The starting design was a minibinder of 63 residues, with two helices joined by a loop. Its target was a low molecular weight protein arginine phosphatase from an unclassified Bacillota bacterium.

Target sequence: MKKIIFVCTGNTCRSPMAEKLGEKIAGEKGYEAFFLSRGISVFMAEPAHQNAIKALELYDLNLKEHIAKSFDIIDAQGKVVILTMTLKHKTHLLQQFPSLKGSVFGIKEYVGEYGDIVDPYGMQLDEYYACAEQLCSIIHKIIDKLKEDSK

Starting binder sequence: MLERLRAIFDELSGLHRQAWIAFENVDDPDSEENRFYNQLADELAPLMEIVRREIERAEAALQ

Structure prediction before any mutation:
Amino acid sequence: MKKIIFVCTGNTCRSPMAEKLGEKIAGEKGYEAFFLSRGISVFMAEPAHQNAIKALELYDLNLKEHIAKSFDIIDAQGKVVILTMTLKHKTHLLQQFPSLKGSVFGIKEYVGEYGDIVDPYGMQLDEYYACAEQLCSIIHKIIDKLKEDSK
Amino acid sequence: MLERLRAIFDELSGLHRQAWIAFENVDDPDSEENRFYNQLADELAPLMEIVRREIERAEAALQ
Repeated sequence: MKKIIFVCTGNTCRSPMAEKLGEKIAGEKGYEAFFLSRGISVFMAEPAHQNAIKALELYDLNLKEHIAKSFDIIDAQGKVVILTMTLKHKTHLLQQFPSLKGSVFGIKEYVGEYGDIVDPYGMQLDEYYACAEQLCSIIHKIIDKLKEDSK
Repeated sequence: MLERLRAIFDELSGLHRQAWIAFENVDDPDSEENRFYNQLADELAPLMEIVRREIERAEAALQ
């Protein structure tokens, strides 16, 4: 079973939302995978940001149990696809873990699009809603691609 | 001591997050600005780790 790992900086905003949306959308599409999220720079076990929790309530998803966790090479054991919120996250991971070349993609890059998922941190709730909507749209495309590639 | 350590960590964490946000927003990866914010984030990380370890030690002593 493939492991899908979403990565952002702190693992409190973008990547936790992506993880839960990925689980939901994959389940709806009949695609089996393990979904995880990690941060590049996580120094303490922290919950998801309150605005991320609120944004996912619109999707009937619960982030209240999420605890931020740093990415470690052990997370990449087995069949893995690592999807970073930005291309700079991708570059940073590959500099730190060169052996992951070929397993790490920008989340938009993975579906043939340009741009990044902008960090909503420090912004108002509306920006978190917009981020969740953007992630939802991209993740539908990601799951479709994963299903196609699994043939 | 623990209260002060947490306050210092919060300040460092805010700076580190801002450095990453700035780094993410620089368009040209070969620019001096891109190199500066990348380095700033990388230099703040070990300072945060030093303070984090001291907080963890202090919290363990209270149990």

On the binder's first helix, Arg17 formed a salt bridge with the target's Asp119 and lay against Tyr121, while Ile21 also touched Asp119. The binder's Trp20 rested on the target's Thr9, His89 and His92. Its Glu24 paired with the target's Arg14 and hydrogen-bonded to Thr9 and His89, despite sitting near the negative Asp119.

Around the loop, the binder held the target's Lys88 through the backbones of Phe23 and Val26 and through Asn34. Farther away, the binder's Phe9, with Ala45, Met48, Arg52 and Ile55 from the second helix, gathered around the target's hydrophobic Phe43 and Met44.

All structures and binding effects described here are model predictions, not experimental findings.

## Trial 1: positions 14 and 49

Gly14→His + Glu49→Asn, applied to the starting design, yielded a binder predicted to be tighter. Glycine had made no lasting contact, whereas histidine reached out to hydrogen-bond with the target's Tyr121. On the second helix, Glu49 had only grazed the target's Phe43, but the neutral Asn49 settled against it, as did the binder's unchanged His16. Either the new bond or removing a charge beside an aromatic ring could have helped. Both substitutions were carried forward in the current lead.

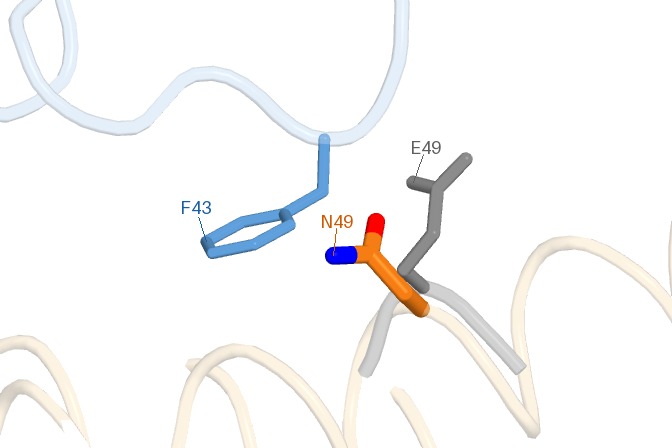
Glu49→Asn beside the target's Phe43, with the old side chain gray, the new one orange and target residues blue. Dashes in these pictures mark polar contacts in a single prediction; a bond that most other predictions lack is treated as absent in the text.

## Trial 2: positions 23 and 29

For Phe23→His + Pro29→Asp, the prediction was better binding. His23 kept the backbone hydrogen bond and packing against the target's Lys88, and its polar ring added a hydrogen bond to His92. In the loop, Asp29 formed a salt bridge with Lys88, which proline could not do. The binder's Arg52 lost touch with the target's Phe43, but the new polar contacts plausibly outweighed this. The pair joined the current lead.

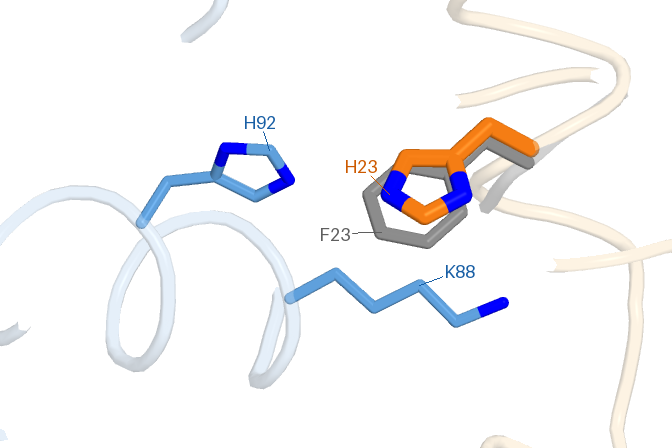
Phe23→His with the target's Lys88 and His92.

## Trial 3: positions 23, 24 and 52

In terms of predicted binding, His23→Leu + Glu24→Gln + Arg52→Lys made the binder far inferior to the current lead. Leu23 scarcely reached the target's Lys88 and lost the bond to His92. Gln24 gave up the salt bridge with the target's Arg14 and the hydrogen bonds to Thr9 and His89, contacting Asp116 and the Ile117 backbone instead. Lys52 actually gained contact with the target's Phe43, so the damage probably lay in the first helix. Removing the negative charge near the target's Asp119 did not appear to compensate, and the substitutions were dropped.

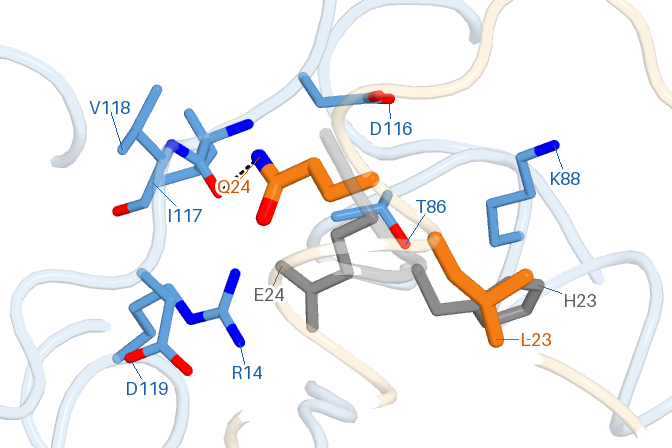
Glu24→Gln and His23→Leu near the target's Arg14, Thr86, Lys88 and Asp116 through Asp119.

## Trial 4: positions 21 and 45

With Ile21→Val + Ala45→Leu, the binder was expected to bind much less readily than the current lead. The shorter valine still touched the target's Asp119 but no longer Tyr121. Leu45 met the target's Phe43 as alanine had, while the binder's His16 lost that ring and His23 lost its bond to the target's His92. The bulkier leucine may have nudged the binder out of position, though the two effects could not be separated. Neither was kept.

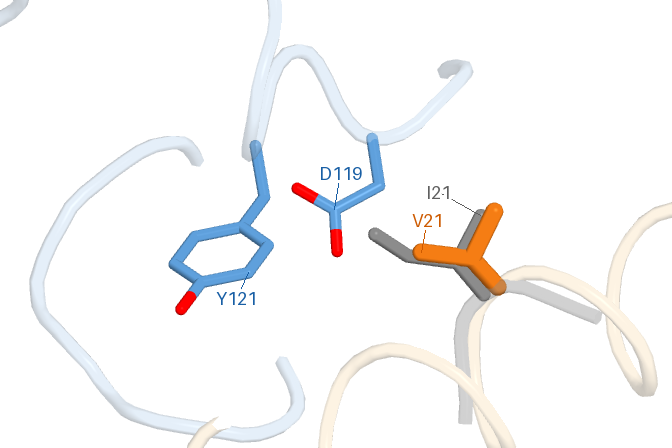
Ile21→Val with the target's Asp119 and Tyr121.

## Trial 5: positions 9, 45 and 49

In a phrase, the forecast for Phe9→Gln + Ala45→Gly + Asn49→His was far worse. No reliable binding arrangement emerged, so there were no new contacts to inspect. All three original residues had touched the target's Phe43, and the binder's Phe9 also covered Met44. Glutamine is a polar substitute for an aromatic ring, and glycine removes a methyl group and tends to weaken helices, so the pocket may have come apart. The current lead stayed.

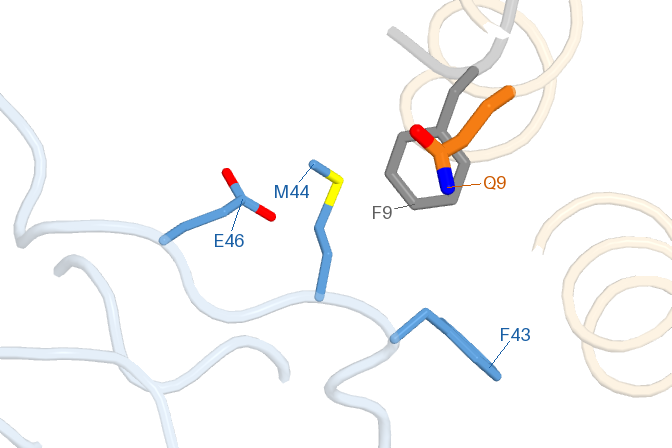
Phe9→Gln near the target's Phe43, Met44 and Glu46.

## Trial 6: positions 38, 43 and 53

Swapped into the current lead, Asn38→Asp + Glu43→Asp + Arg53→Asp boosted predicted binding. Asn38 had only brushed the target's His92, whereas Asp38 hydrogen-bonded to it; a carboxylate is a good acceptor for a histidine NH. Binder positions 43 and 53 made no persistent contact before or after, and Trp20 lost a contact with the target's Ile40. The new bond was the most visible explanation, although the greater negative charge might also have mattered. All three entered the current lead.

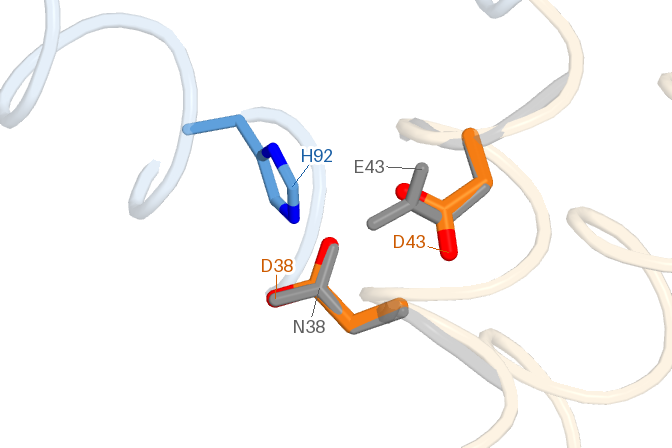
Asn38→Asp and Glu43→Asp on the binder, with the target's His92.

## Trial 7: positions 23 and 39

His23→Phe + Gln39→Glu yielded a binder predicted to be about equivalent to the current lead. Phe23 preserved the contacts with the target's Lys88 and leaned on His92 instead of hydrogen-bonding to it. Binder position 39 stayed clear of the target. Either ring therefore seemed acceptable at position 23, at least with Asp38 present, hinting that the earlier gain had owed something to Asp29. The current lead was retained.

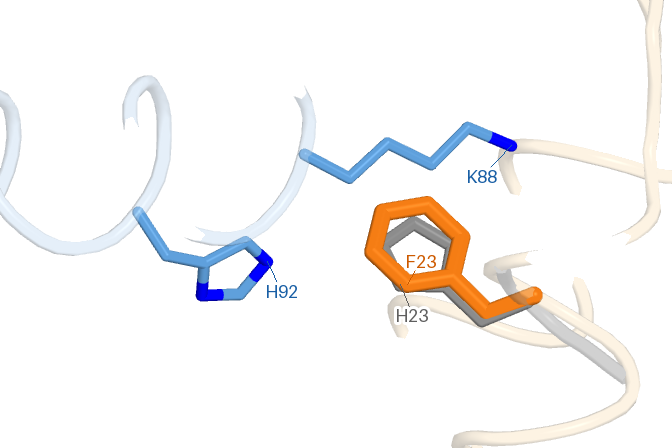
His23→Phe with the target's Lys88 and His92.

## Trial 8: positions 9 and 21

For Phe9→Trp + Ile21→Val, the predicted verdict was no real difference. Trp9 still covered the target's Phe43 and Met44 and added a hydrogen bond to Glu46, but the binder's Ile55 lost Met44. Val21 this time reached both Asp119 and Tyr121 on the target. Gains and losses may have cancelled. The variant was not adopted, though it suggested that valine alone had not caused the large drop in trial 4.

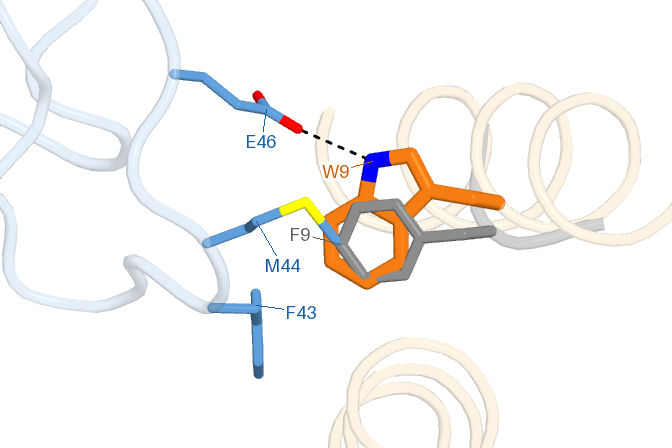
Phe9→Trp with the target's Phe43, Met44 and Glu46.

## Trial 9: positions 9, 38 and 48

Phe9→Tyr + Asp38→Pro + Met48→Ala presumably left the binder far inferior to the current lead in modelled binding. Tyr9 behaved much like tryptophan, keeping the packing and bonding to the target's Glu46. Pro38, however, lost the bond to the target's His92 and put a helix-breaking residue in the second helix. Ala48 still touched the target's Phe43, with much less side chain. The binder's Asn49 also lost that ring, and Glu24 lost its bond to the target's Thr9. Proline and alanine were the likelier causes, and nothing was kept.

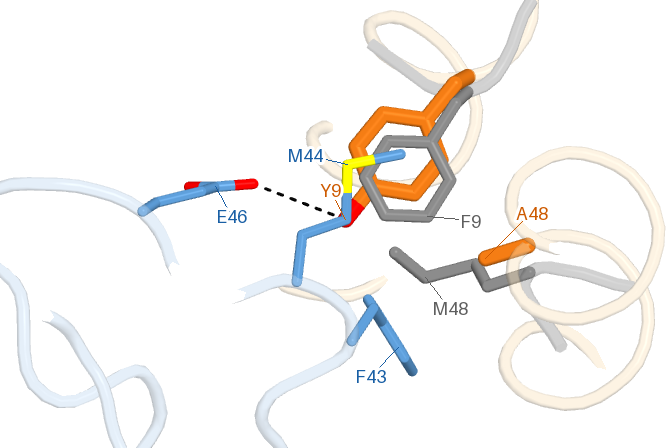
Phe9→Tyr and Met48→Ala by the target's Phe43, Met44 and Glu46.

## Trial 10: positions 17, 49 and 52

Carrying Arg17→Glu + Asn49→Val + Arg52→His, the binder was predicted to bind far less readily, and its placement was uncertain. In the current lead, Arg17 hydrogen-bonded to the target's Thr12, paired with Asp119 and lay on Tyr121, despite the nearby positive Arg14. Glutamate would be expected to repel Asp119. The other substitutions altered residues touching the target's Phe43, including Arg52, which had bonded to its backbone. All were discarded.

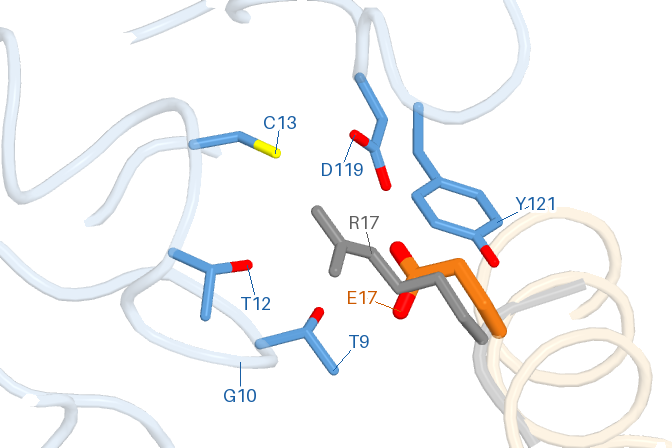
Arg17→Glu near the target's Thr9, Thr12, Cys13, Asp119 and Tyr121.

## Trial 11: positions 26 and 52

The short summary for Val26→Lys + Arg52→Tyr was much worse predicted binding, with no dependable complex. Val26 had used its backbone to bond to the target's Lys88, and lysine there would bring like charges together. Tyr52 replaced a flexible side chain that had reached the target's Phe43 backbone and Met44 with a rigid ring. Either could have been responsible, and the current lead stood.

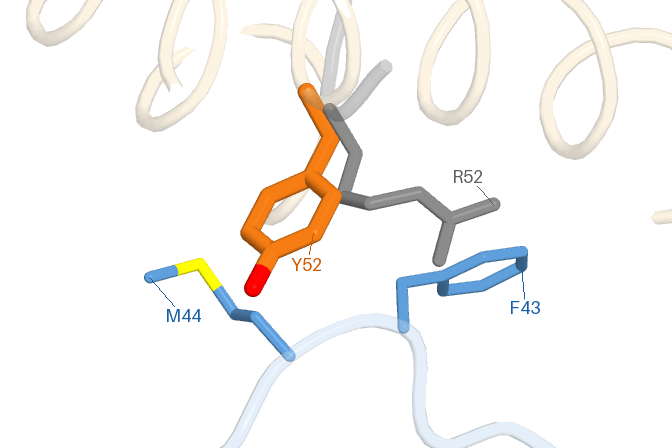
Arg52→Tyr near the target's Phe43 and Met44.

## Trial 12: positions 9 and 17

Introduced into the current lead, Phe9→Leu + Arg17→Glu severely impaired predicted binding. Again the binder could not be placed convincingly. Leucine offered less surface than phenylalanine for the target's Phe43 and Met44. The charge reversal facing the target's Asp119, shared with trial 10, was the stronger suspect. Both were rejected.

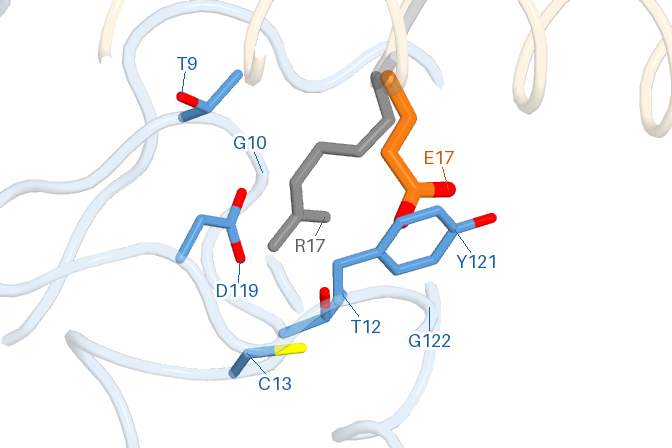
Arg17→Glu, laid onto the earlier design's pose, near the target's Thr12, Cys13, Asp119 and Tyr121.

## Trial 13: positions 9 and 17

Phe9→Tyr + Arg17→Trp yielded a binder predicted to be far looser, with no trustworthy position on the target. Tyr9 had preserved its local packing in trial 9, which pointed toward position 17. Tryptophan is bulky and uncharged, and could not reproduce the salt bridge with the target's Asp119. The current lead was unchanged.

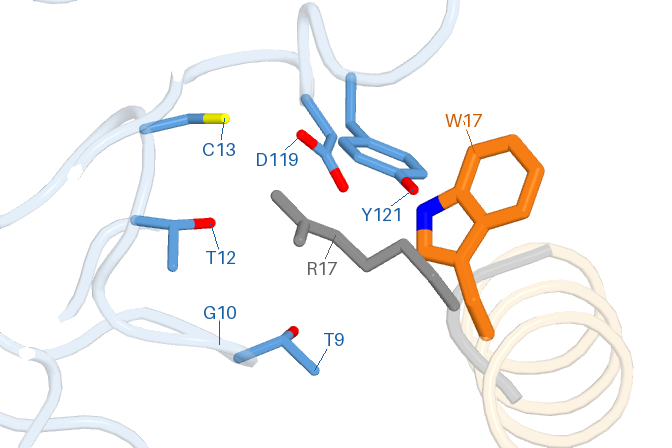
Arg17→Trp near the target's Thr12, Cys13, Asp119 and Tyr121.

## Trial 14: positions 17 and 52

For Arg17→Lys + Arg52→Glu, the computed result was far worse binding. Lys17 retained the positive charge and touched the target's Tyr121, yet lost both Thr12 and Asp119. Charge alone seemed insufficient: arginine's longer reach and flat guanidinium group can serve several partners at once. Glu52 lay against the target's Phe43 and Met44 but could not donate the hydrogen bond to the backbone, so it may have shared the blame. Neither went forward.

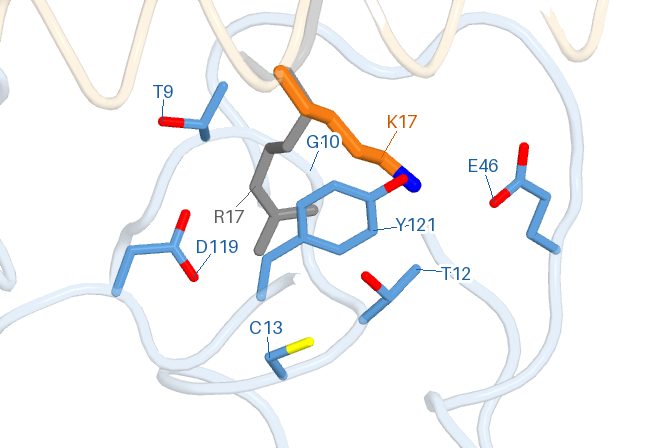
Arg17→Lys near the target's Thr12, Glu46, Asp119 and Tyr121.

## Trial 15: positions 13, 23 and 34

As modelled, Ser13→Asp + His23→Trp + Asn34→Asp made the binder far inferior to the current lead, and no credible binding mode appeared. Trp23 may have been too large for the space by the target's Lys88 and His92. Ser13 had made no regular contact, and Asp34 might have been expected to suit Lys88, to which Asn34 had bonded. The old contacts thus did not settle the cause. The set was dropped.

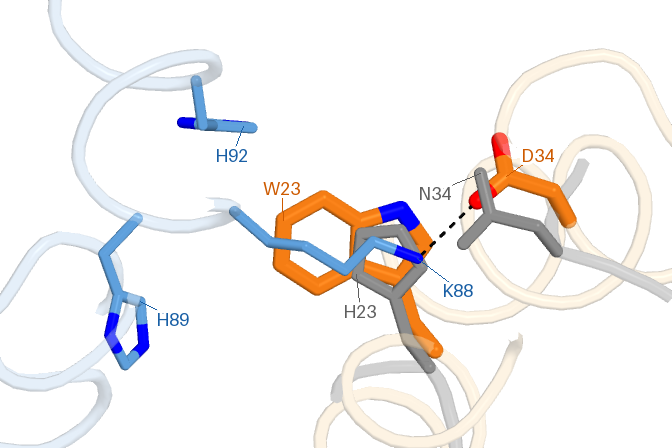
His23→Trp and Asn34→Asp near the target's Lys88, His89 and His92.

## Trial 16: positions 21 and 49

With Ile21→Val + Asn49→Gln, the binder was expected to bind less readily than the current lead. Val21 kept its contacts with the target's Asp119 and Tyr121, but the longer Gln49 only skimmed Phe43. That looser fit was a plausible cause, although a small cost from valine could not be excluded. The pair was not kept.

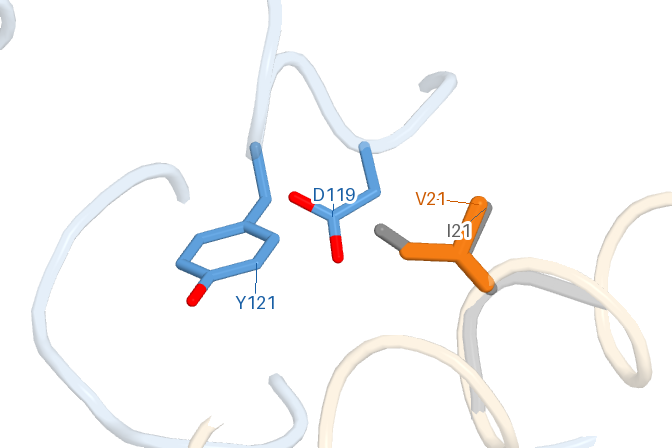
Ile21→Val beside the target's Asp119 and Tyr121.

The best design overall came from trial 6 and carried Gly14→His + Phe23→His + Pro29→Asp + Asn38→Asp + Glu43→Asp + Glu49→Asn + Arg53→Asp. It was predicted to bind far better than the start, through a confidently modelled interface.

Final binder sequence: MLERLRAIFDELSHLHRQAWIAHENVDDDDSEENRFYDQLADDLAPLMNIVRDEIERAEAALQ

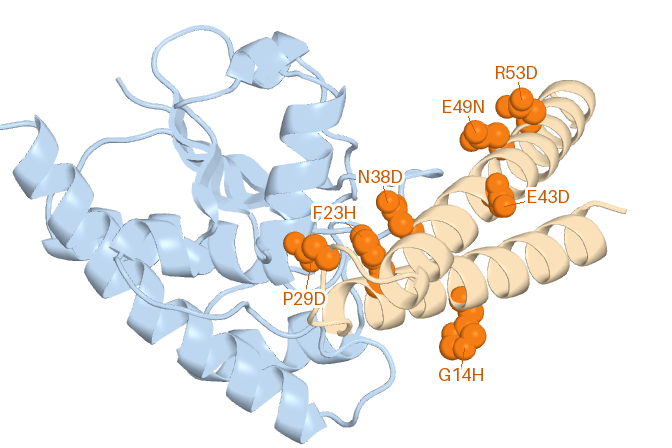
The whole final complex, with the target pale blue, the binder pale orange and side chains differing from the start as orange spheres.

On the first helix, the predictions favored keeping Arg17 against the target's Thr12, Asp119 and Tyr121, and Glu24 against its Arg14, Thr9 and His89. Every variant replacing either was predicted to bind far worse, though each also carried other substitutions. The binder's Trp20, never varied, and Ile21 supplied packing between them, and His14 added a bond to the target's Tyr121.

Around the target's Lys88 and His92, the predictions favored histidine or phenylalanine at binder position 23, aspartates at 29 and 38, and the original Val26 and Asn34. Around its Phe43 and Met44, they favored phenylalanine or perhaps tryptophan at binder position 9, a small Ala45, the hydrophobic Met48 and Ile55, a short neutral Asn49, and Arg52.

With the caution that no substitution was tested alone, the predictions argued against even conservative replacements of the binder's Arg17 and Glu24, positive charge beside the target's Lys88, extra bulk at binder positions 23 and 45, and proline or glycine in the second helix.